# Antibody Fv replacements against an Actinomycetes ferredoxin subunit

The target is the non-heme iron oxygenase ferredoxin subunit from Actinomycetes.

Target sequence: MTFQVACHESDVEPADVMQVTLDGVDLAIARDSDGSWHALDDQCTHGNVSLSDGDVEDGGIECWKHGSVFDLETGQPRSLPAVAPVAVYSIKVENGSVWVDIDRPLH

Starting Fv, numbered sequentially along each chain: VH: QVQLQQSGDDLVKPGASVKLSCKASGYDFTLYDIDWIKQRPGQGLEWIGRIWPDDGETYYNEIFKGKATLTVDISSSTAYIQLSSLSSEDSAVYFCARRMRKGGYLAYWGQGTSVTVSS VL: DIQMTQSPASLSASVGETVTITCRTSGDIGHRLAWYQQKQGKSPQLLVYNVYKLADGVPSRFSGSGSVTQYTLKISSLQPEDFGNYYCQHVTVLSSTFGGGTKVEIK

Here is the predicted structure of the unmutated complex.
Amino acid sequence: MTFQVACHESDVEPADVMQVTLDGVDLAIARDSDGSWHALDDQCTHGNVSLSDGDVEDGGIECWKHGSVFDLETGQPRSLPAVAPVAVYSIKVENGSVWVDIDRPLH
Amino acid sequence: QVQLQQSGDDLVKPGASVKLSCKASGYDFTLYDIDWIKQRPGQGLEWIGRIWPDDGETYYNEIFKGKATLTVDISSSTAYIQLSSLSSEDSAVYFCARRMRKGGYLAYWGQGTSVTVSS
Amino acid sequence: DIQMTQSPASLSASVGETVTITCRTSGDIGHRLAWYQQKQGKSPQLLVYNVYKLADGVPSRFSGSGSVTQYTLKISSLQPEDFGNYYCQHVTVLSSTFGGGTKVEIK
């Protein structure tokens, strides 16, 4: 289990997302409206588009191209056309930094 | 820097078709969708549709289906709108625009192309 | 279909005044709202996205607010360059809708 600093906790507002690259892995670092933190693969499984370009709402992230919504906790698609999940990684906030472990996807 | 350079203004006859171009530069053309917007003289903005250059997929405002056809040429980084069966109601400025990195908020606009339909 | 009703259609104001423009929607659009400025003979310019976020280079005298079905653009301390037309926009993956516009004129 190897946590790395992804960003500062002030870098992502609630209901927002940013792209971060750790060791060549592109991540969507999302913050839900309730303040919870999530790290997902940044590549939408349905289309060639970054999830970090999308919209965070109601515990999900919406892919901009086709509107598929992925659950922030599980990476499972909530809506068509996507049918495959995206990977979700362990994330924590410590000492003002947001840490992610890319070696162990949760789902 | 992102730039959208549109083709020159056109004067066309009723019933004809016209094809307008929007040449993109300063970014990877296949990574961002292009929106087209109509503005009649003295009127507001009217969304026509959106095209994704990577696969050519389109979304249209229902009122422009059958009027407008959106296409792209990836090799020239150019988006096109073709307007068919032109009438005086089609006289307008037509803009192409590209979103900022997030969502569909249009941060980059072409200069507009004026189409005038006259007898 | 979401309808966008923008008010007022026009207003007159002096340099230094504060003005408010309202956009009402026929259904809940959440945070998927932007504001644009268009000066006579020019292309529109993005001012505000995600209801309240200022686009790059936009002065802090512009501010957006609102939620659900009512959204507001506020221009504090009007400057000569602020006169022109303003449009709200609702954006989804499938479509986009502009409000009817508000003309801000010098008094």

All structures and binding effects here are computed, not measured.

## 1. Heavy-chain K102→M

The predicted effect of heavy-chain K102→M on target engagement is a large reduction from the starting design. The lysine forms a salt bridge with target D16 and hydrogen-bonds to the backbone of target V17 and S52. Methionine can do neither, which probably explains why the variant cannot be placed reliably.

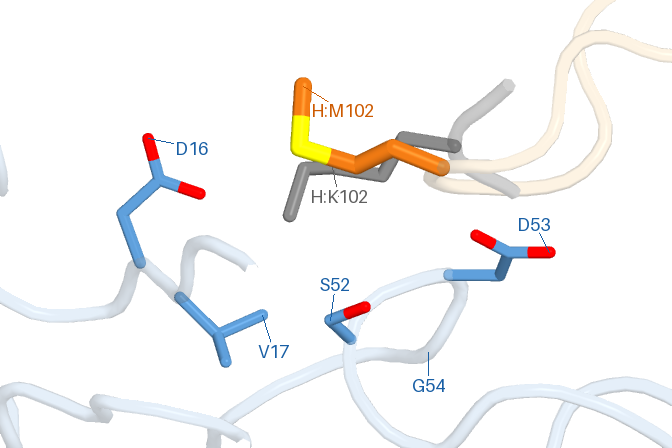
Heavy-chain K102→M, overlaid on the earlier pose near target D16, V17 and S52, with the old side chain gray, the new orange and target residues blue. Only one of the repeated predictions is pictured each time, with dashes for its possible hydrogen bonds; the text follows the consensus of the predictions, so the two can differ.

## 2. Heavy-chain R101→K

The heavy-chain R101→K variant is predicted to bind better and becomes the current lead. Arginine only grazes target S52 and D53, whereas lysine hydrogen-bonds to the first and forms a salt bridge with the second. Its compact charged tip may fit this site more easily. Heavy-chain K102 also trades its backbone hydrogen bond with target V17 for one with G54.

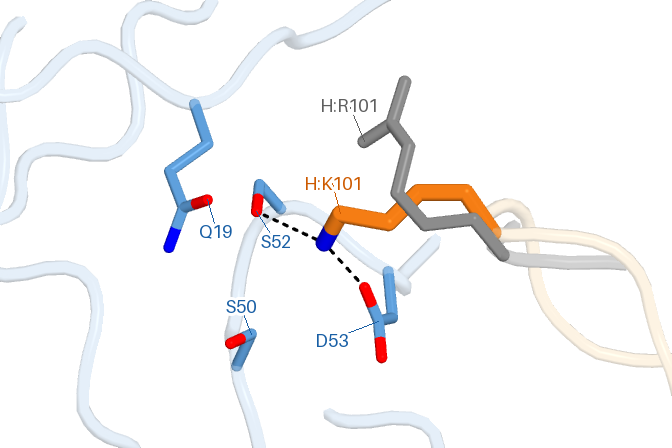
Heavy-chain R101→K beside target S52 and D53.

## 3. Heavy-chain D54→T and G103→L

Heavy-chain D54→T with G103→L severely impairs predicted binding, and no dependable pose emerges. Threonine cannot keep the aspartate's salt bridge to target K65, and leucine may crowd the spot where glycine's backbone bonds to that of target D53. Either could be responsible.

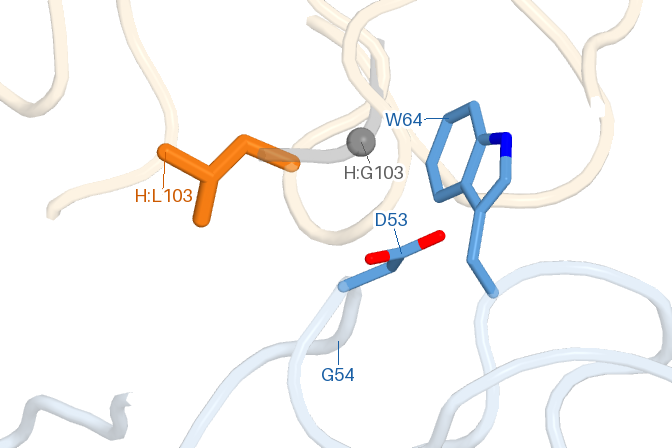
Heavy-chain G103→L, overlaid on the earlier pose near target D53, G54 and W64.

## 4. Heavy-chain D55→Y

Heavy-chain D55→Y is computed to be unfavorable. A salt bridge to target K65 gives way to a glancing contact, suggesting that charge serves better here than an aromatic ring. Heavy-chain W52 also loses target V49, and light-chain K53 loses target E13.

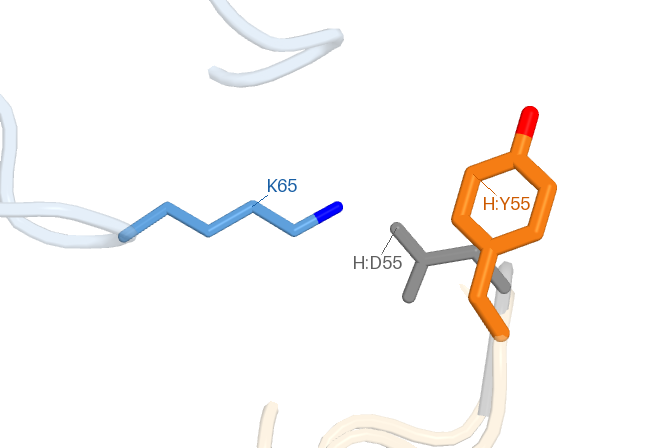
Heavy-chain D55→Y beside target K65.

## 5. Light-chain N50→K and T92→S

With light-chain N50→K and T92→S, predicted binding improves, and this candidate becomes the current lead. Asparagine has no stable target contact, while lysine forms a salt bridge with target D16 and hydrogen-bonds to the backbone of target A15. Nearby, light-chain Y52 gains a hydrogen bond to target E13. Position 92 only brushes target W64 before and after, so the added charge is the likelier cause, though it is not tested alone.

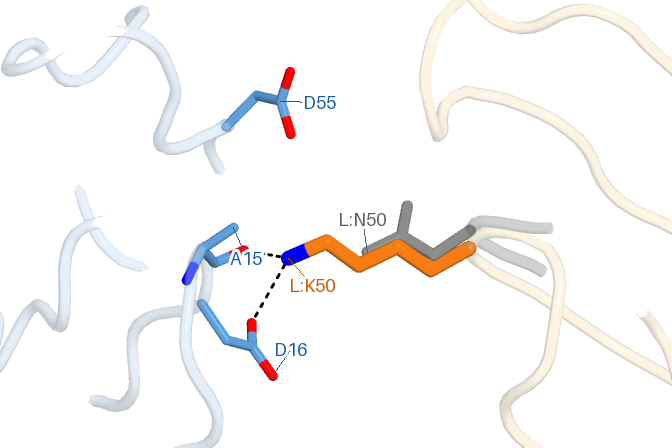
Light-chain N50→K beside target A15 and D16.

## 6. Heavy-chain D55→W and R99→K

For heavy-chain D55→W with R99→K, predicted binding deteriorates sharply relative to the current lead. Tryptophan rests against target K65 and H66 but gives up the salt bridge to K65. Lysine keeps arginine's contact with target W64 yet loses its salt bridge to target D53, so positive charge alone seems insufficient there.

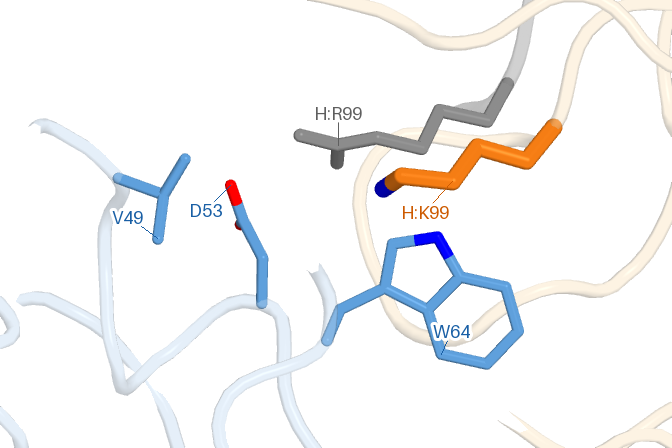
Heavy-chain R99→K beside target V49, D53 and W64.

## 7. Heavy-chain R50→N and D54→E

The modelled effect of heavy-chain R50→N with D54→E is greatly reduced engagement, without a reliable pose. Asparagine may be too short to replace arginine against target W64. Glutamate keeps the charge that pairs with target K65 but lengthens the side chain. The two effects cannot be separated.

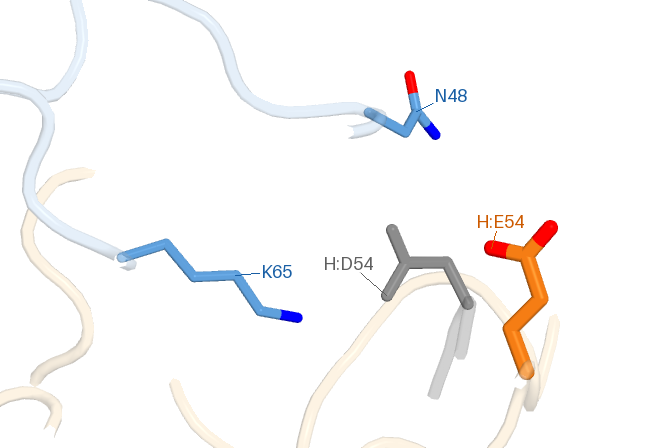
Heavy-chain D54→E beside target N48 and K65.

## 8. Heavy-chain R99→Q

The heavy-chain R99→Q variant is predicted to bind far worse. Arginine lies against target D53 and W64 and forms a salt bridge with D53, while glutamine offers only a hydrogen bond to W64. Arginine's reach and flat, charged end probably let it serve both residues at once.

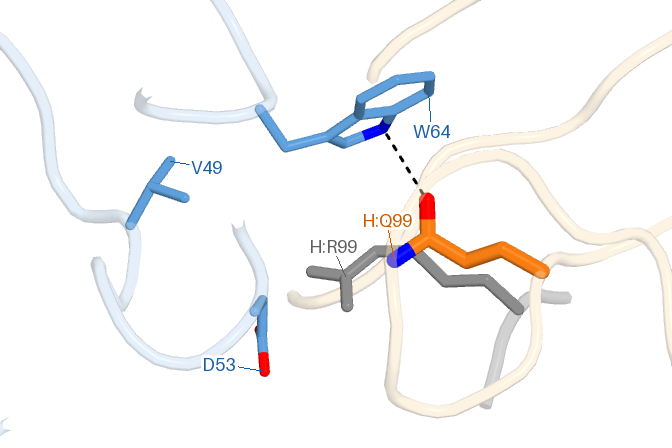
Heavy-chain R99→Q beside target V49, D53 and W64.

## 9. Heavy-chain K102→S and light-chain K50→N

Heavy-chain K102→S with light-chain K50→N weakens predicted binding markedly. Both lysines form salt bridges with target D16 and hydrogen-bond to the target backbone, and their short, neutral replacements make only marginal contact. Light-chain K53 also loses target E13. This acidic patch appears to need positive partners.

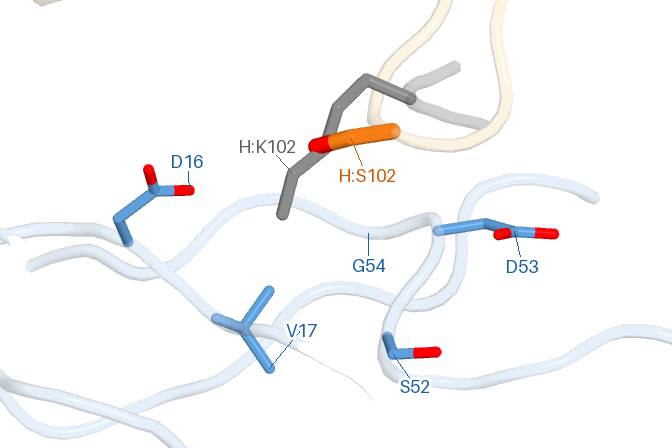
Heavy-chain K102→S beside target D16, V17 and S52.

## 10. Heavy-chain W52→Y

Heavy-chain W52→Y is strongly unfavorable in the prediction. Tryptophan covers target V49, W64 and K65. Tyrosine adds backbone hydrogen bonds to target W64 and K65 but stays packed only against K65, and heavy-chain Y59 loses its own bond to that residue. The broader ring apparently matters more than the added polar contacts.

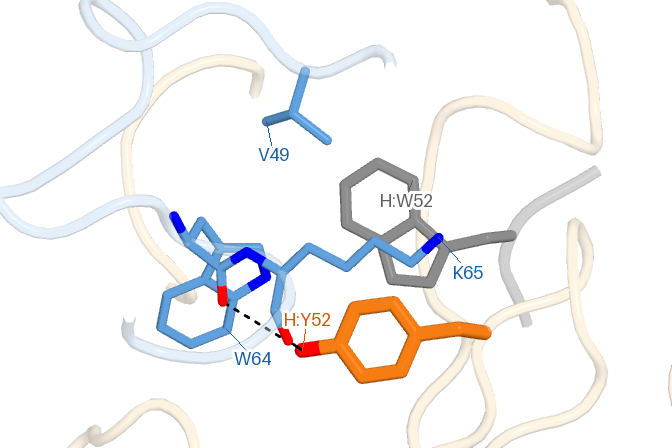
Heavy-chain W52→Y beside target V49, W64 and K65.

## 11. Heavy-chain D55→N and light-chain R32→L

With heavy-chain D55→N and light-chain R32→L, predicted binding worsens greatly and the pose is uncertain. The aspartate pairs with target K65, and the arginine with target D55 and E62. Neutral side chains can sustain none of these salt bridges, a plausible cause.

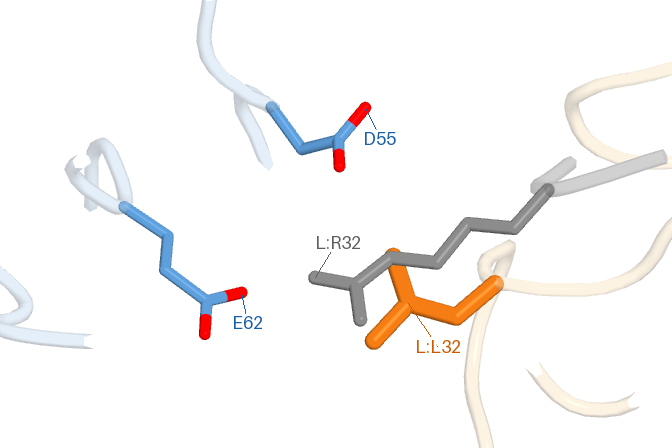
Light-chain R32→L beside target D55 and E62.

## 12. Heavy-chain E57→T

For heavy-chain E57→T, predicted binding stays about level, and the current lead is retained. Glutamate touches and hydrogen-bonds to target H66, whereas threonine merely skims target K65 and H66. The lost interaction seems to contribute little.

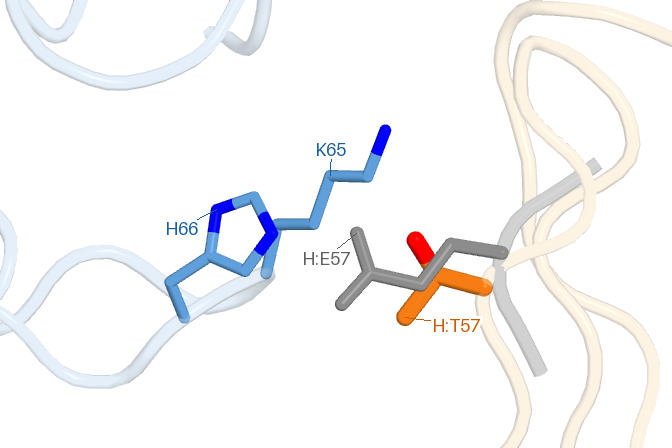
Heavy-chain E57→T beside target K65 and H66.

## 13. Heavy-chain R50→S and G104→E

The predicted effect of heavy-chain R50→S with G104→E is a steep fall in engagement, with no credible placement. Serine is probably too small to match arginine's contact with target W64. Glutamate adds bulk and charge where glycine just meets the same ring, so either replacement could be at fault.

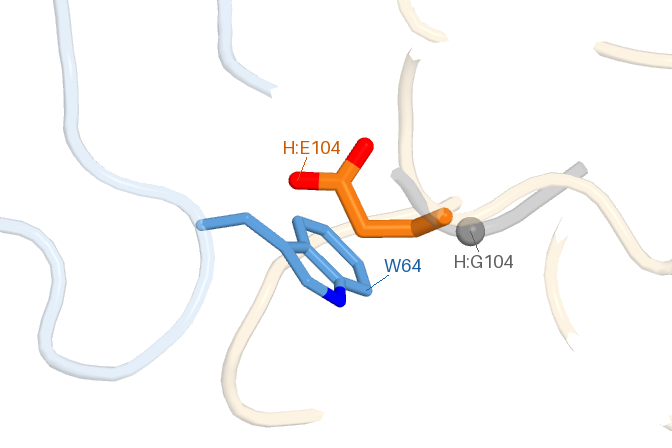
Heavy-chain G104→E, overlaid on the earlier pose near target W64.

## 14. Heavy-chain W52→E

The heavy-chain W52→E variant is expected to bind much worse, and its pose is unresolved. Although glutamate could in principle pair with target K65, it lacks the ring that also covers target V49 and W64. As with tyrosine, lost nonpolar surface is the likely reason.

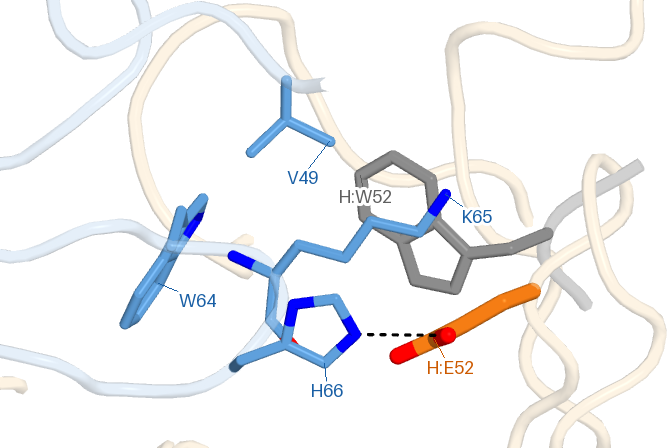
Heavy-chain W52→E beside target V49, W64, K65 and H66.

## 15. Heavy-chain D33→N and D55→N

Heavy-chain D33→N with D55→N substantially impairs modelled binding. Position 33 keeps its hydrogen bond to target W64, but position 55 loses its salt bridge to target K65 and makes no lasting contact. Heavy-chain W52, E57 and Y59 each shed a contact too. This points toward position 55, without excluding a role for the charge at 33.

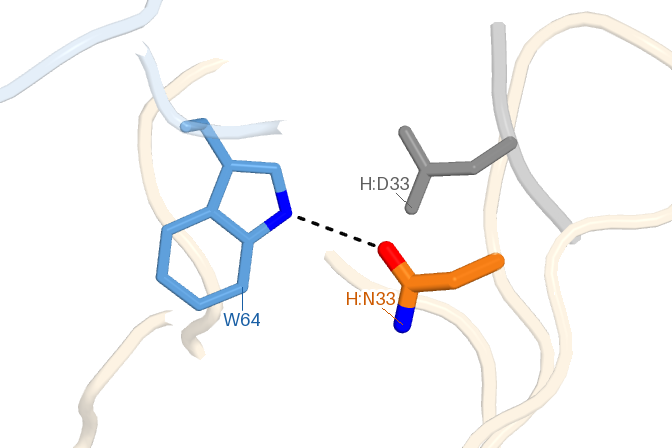
Heavy-chain D33→N beside target W64.

## 16. Light-chain R32→I and K53→Y

Light-chain R32→I with K53→Y is computed to be highly unfavorable. Arginine's salt bridges to target D55 and E62 disappear, as do lysine's to target E13 and D16. Isoleucine scarcely reaches target D55 and tyrosine finds no stable partner, consistent with a surface that prefers positive charge.

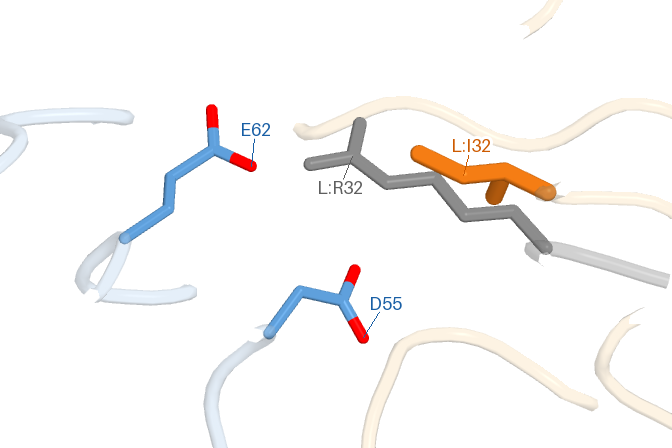
Light-chain R32→I beside target D55 and E62.

## 17. Heavy-chain E57→D and light-chain V91→S

With heavy-chain E57→D and light-chain V91→S, predicted binding worsens considerably. Aspartate loses the hydrogen bond to target H66, and position 91 has no consistent contact before or after. The pose shifts, parting heavy-chain D33 and R50 from target W64 and heavy-chain W52 from target V49. Since threonine is tolerated at 57, the local contacts do not explain the shift.

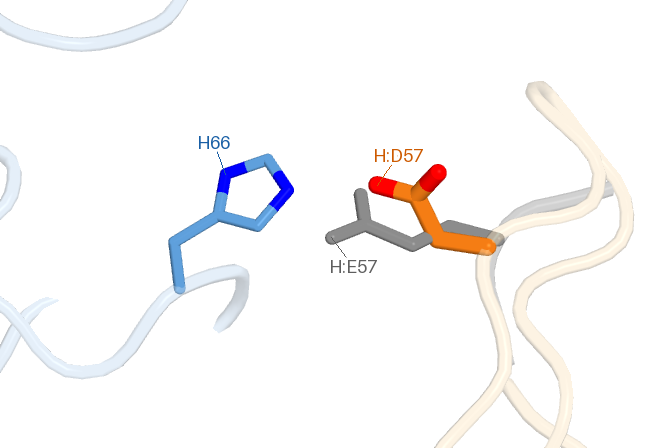
Heavy-chain E57→D near target H66, with the old binder overlaid on the new pose.

## 18. Heavy-chain Y59→R and R99→D

For heavy-chain Y59→R with R99→D, predicted binding deteriorates severely. Arginine at 59 preserves tyrosine's hydrogen bond to the backbone of target K65. Aspartate at 99 loses the salt bridge to target D53, may repel it, and hardly contacts target W64, making it the likelier cause.

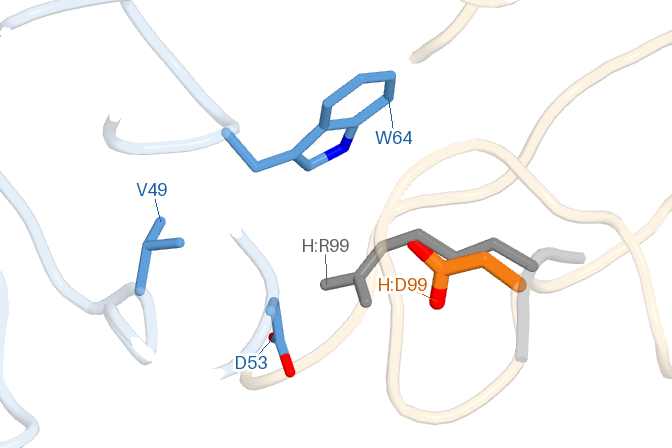
Heavy-chain R99→D beside target V49, D53 and W64.

## Final design

The best design is candidate 5, carrying heavy-chain R101→K and light-chain N50→K and T92→S. It is predicted to bind far better than the start, with moderate confidence in the modelled interface. The contacts heavy-chain K101 makes in candidate 2 are not among its main final ones.

Final sequence: VH: QVQLQQSGDDLVKPGASVKLSCKASGYDFTLYDIDWIKQRPGQGLEWIGRIWPDDGETYYNEIFKGKATLTVDISSSTAYIQLSSLSSEDSAVYFCARRMKKGGYLAYWGQGTSVTVSS VL: DIQMTQSPASLSASVGETVTITCRTSGDIGHRLAWYQQKQGKSPQLLVYKVYKLADGVPSRFSGSGSVTQYTLKISSLQPEDFGNYYCQHVSVLSSTFGGGTKVEIK

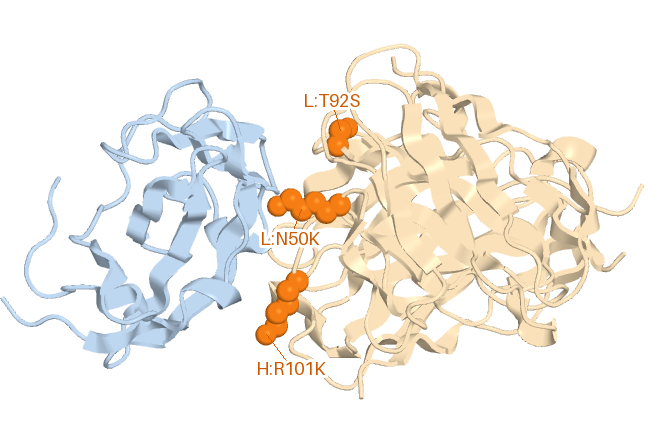
The final complex, with the target pale blue, the binder pale orange and side chains that differ from the start as orange spheres.

## What the target wants

The predictions favor positive side chains along the target's acidic surface: heavy-chain K102 and light-chain K50 and K53 around target E13 and D16, heavy-chain R99 at target D53, and light-chain R32 at target D55 and E62. Lysine is preferred to arginine at heavy-chain 101.

Around target W64 and K65, they favor a broad tryptophan ring at heavy-chain 52 and aspartates at heavy-chain 54 and 55, with heavy-chain R50 against W64. Heavy-chain 57 tolerates threonine.

Single replacements argue most directly for keeping heavy-chain W52, D55, R99 and K102; evidence for the other retained residues comes from paired changes. The predictions disfavor neutralizing salt bridges, shrinking heavy-chain W52 and, less certainly, enlarging heavy-chain G103 or G104.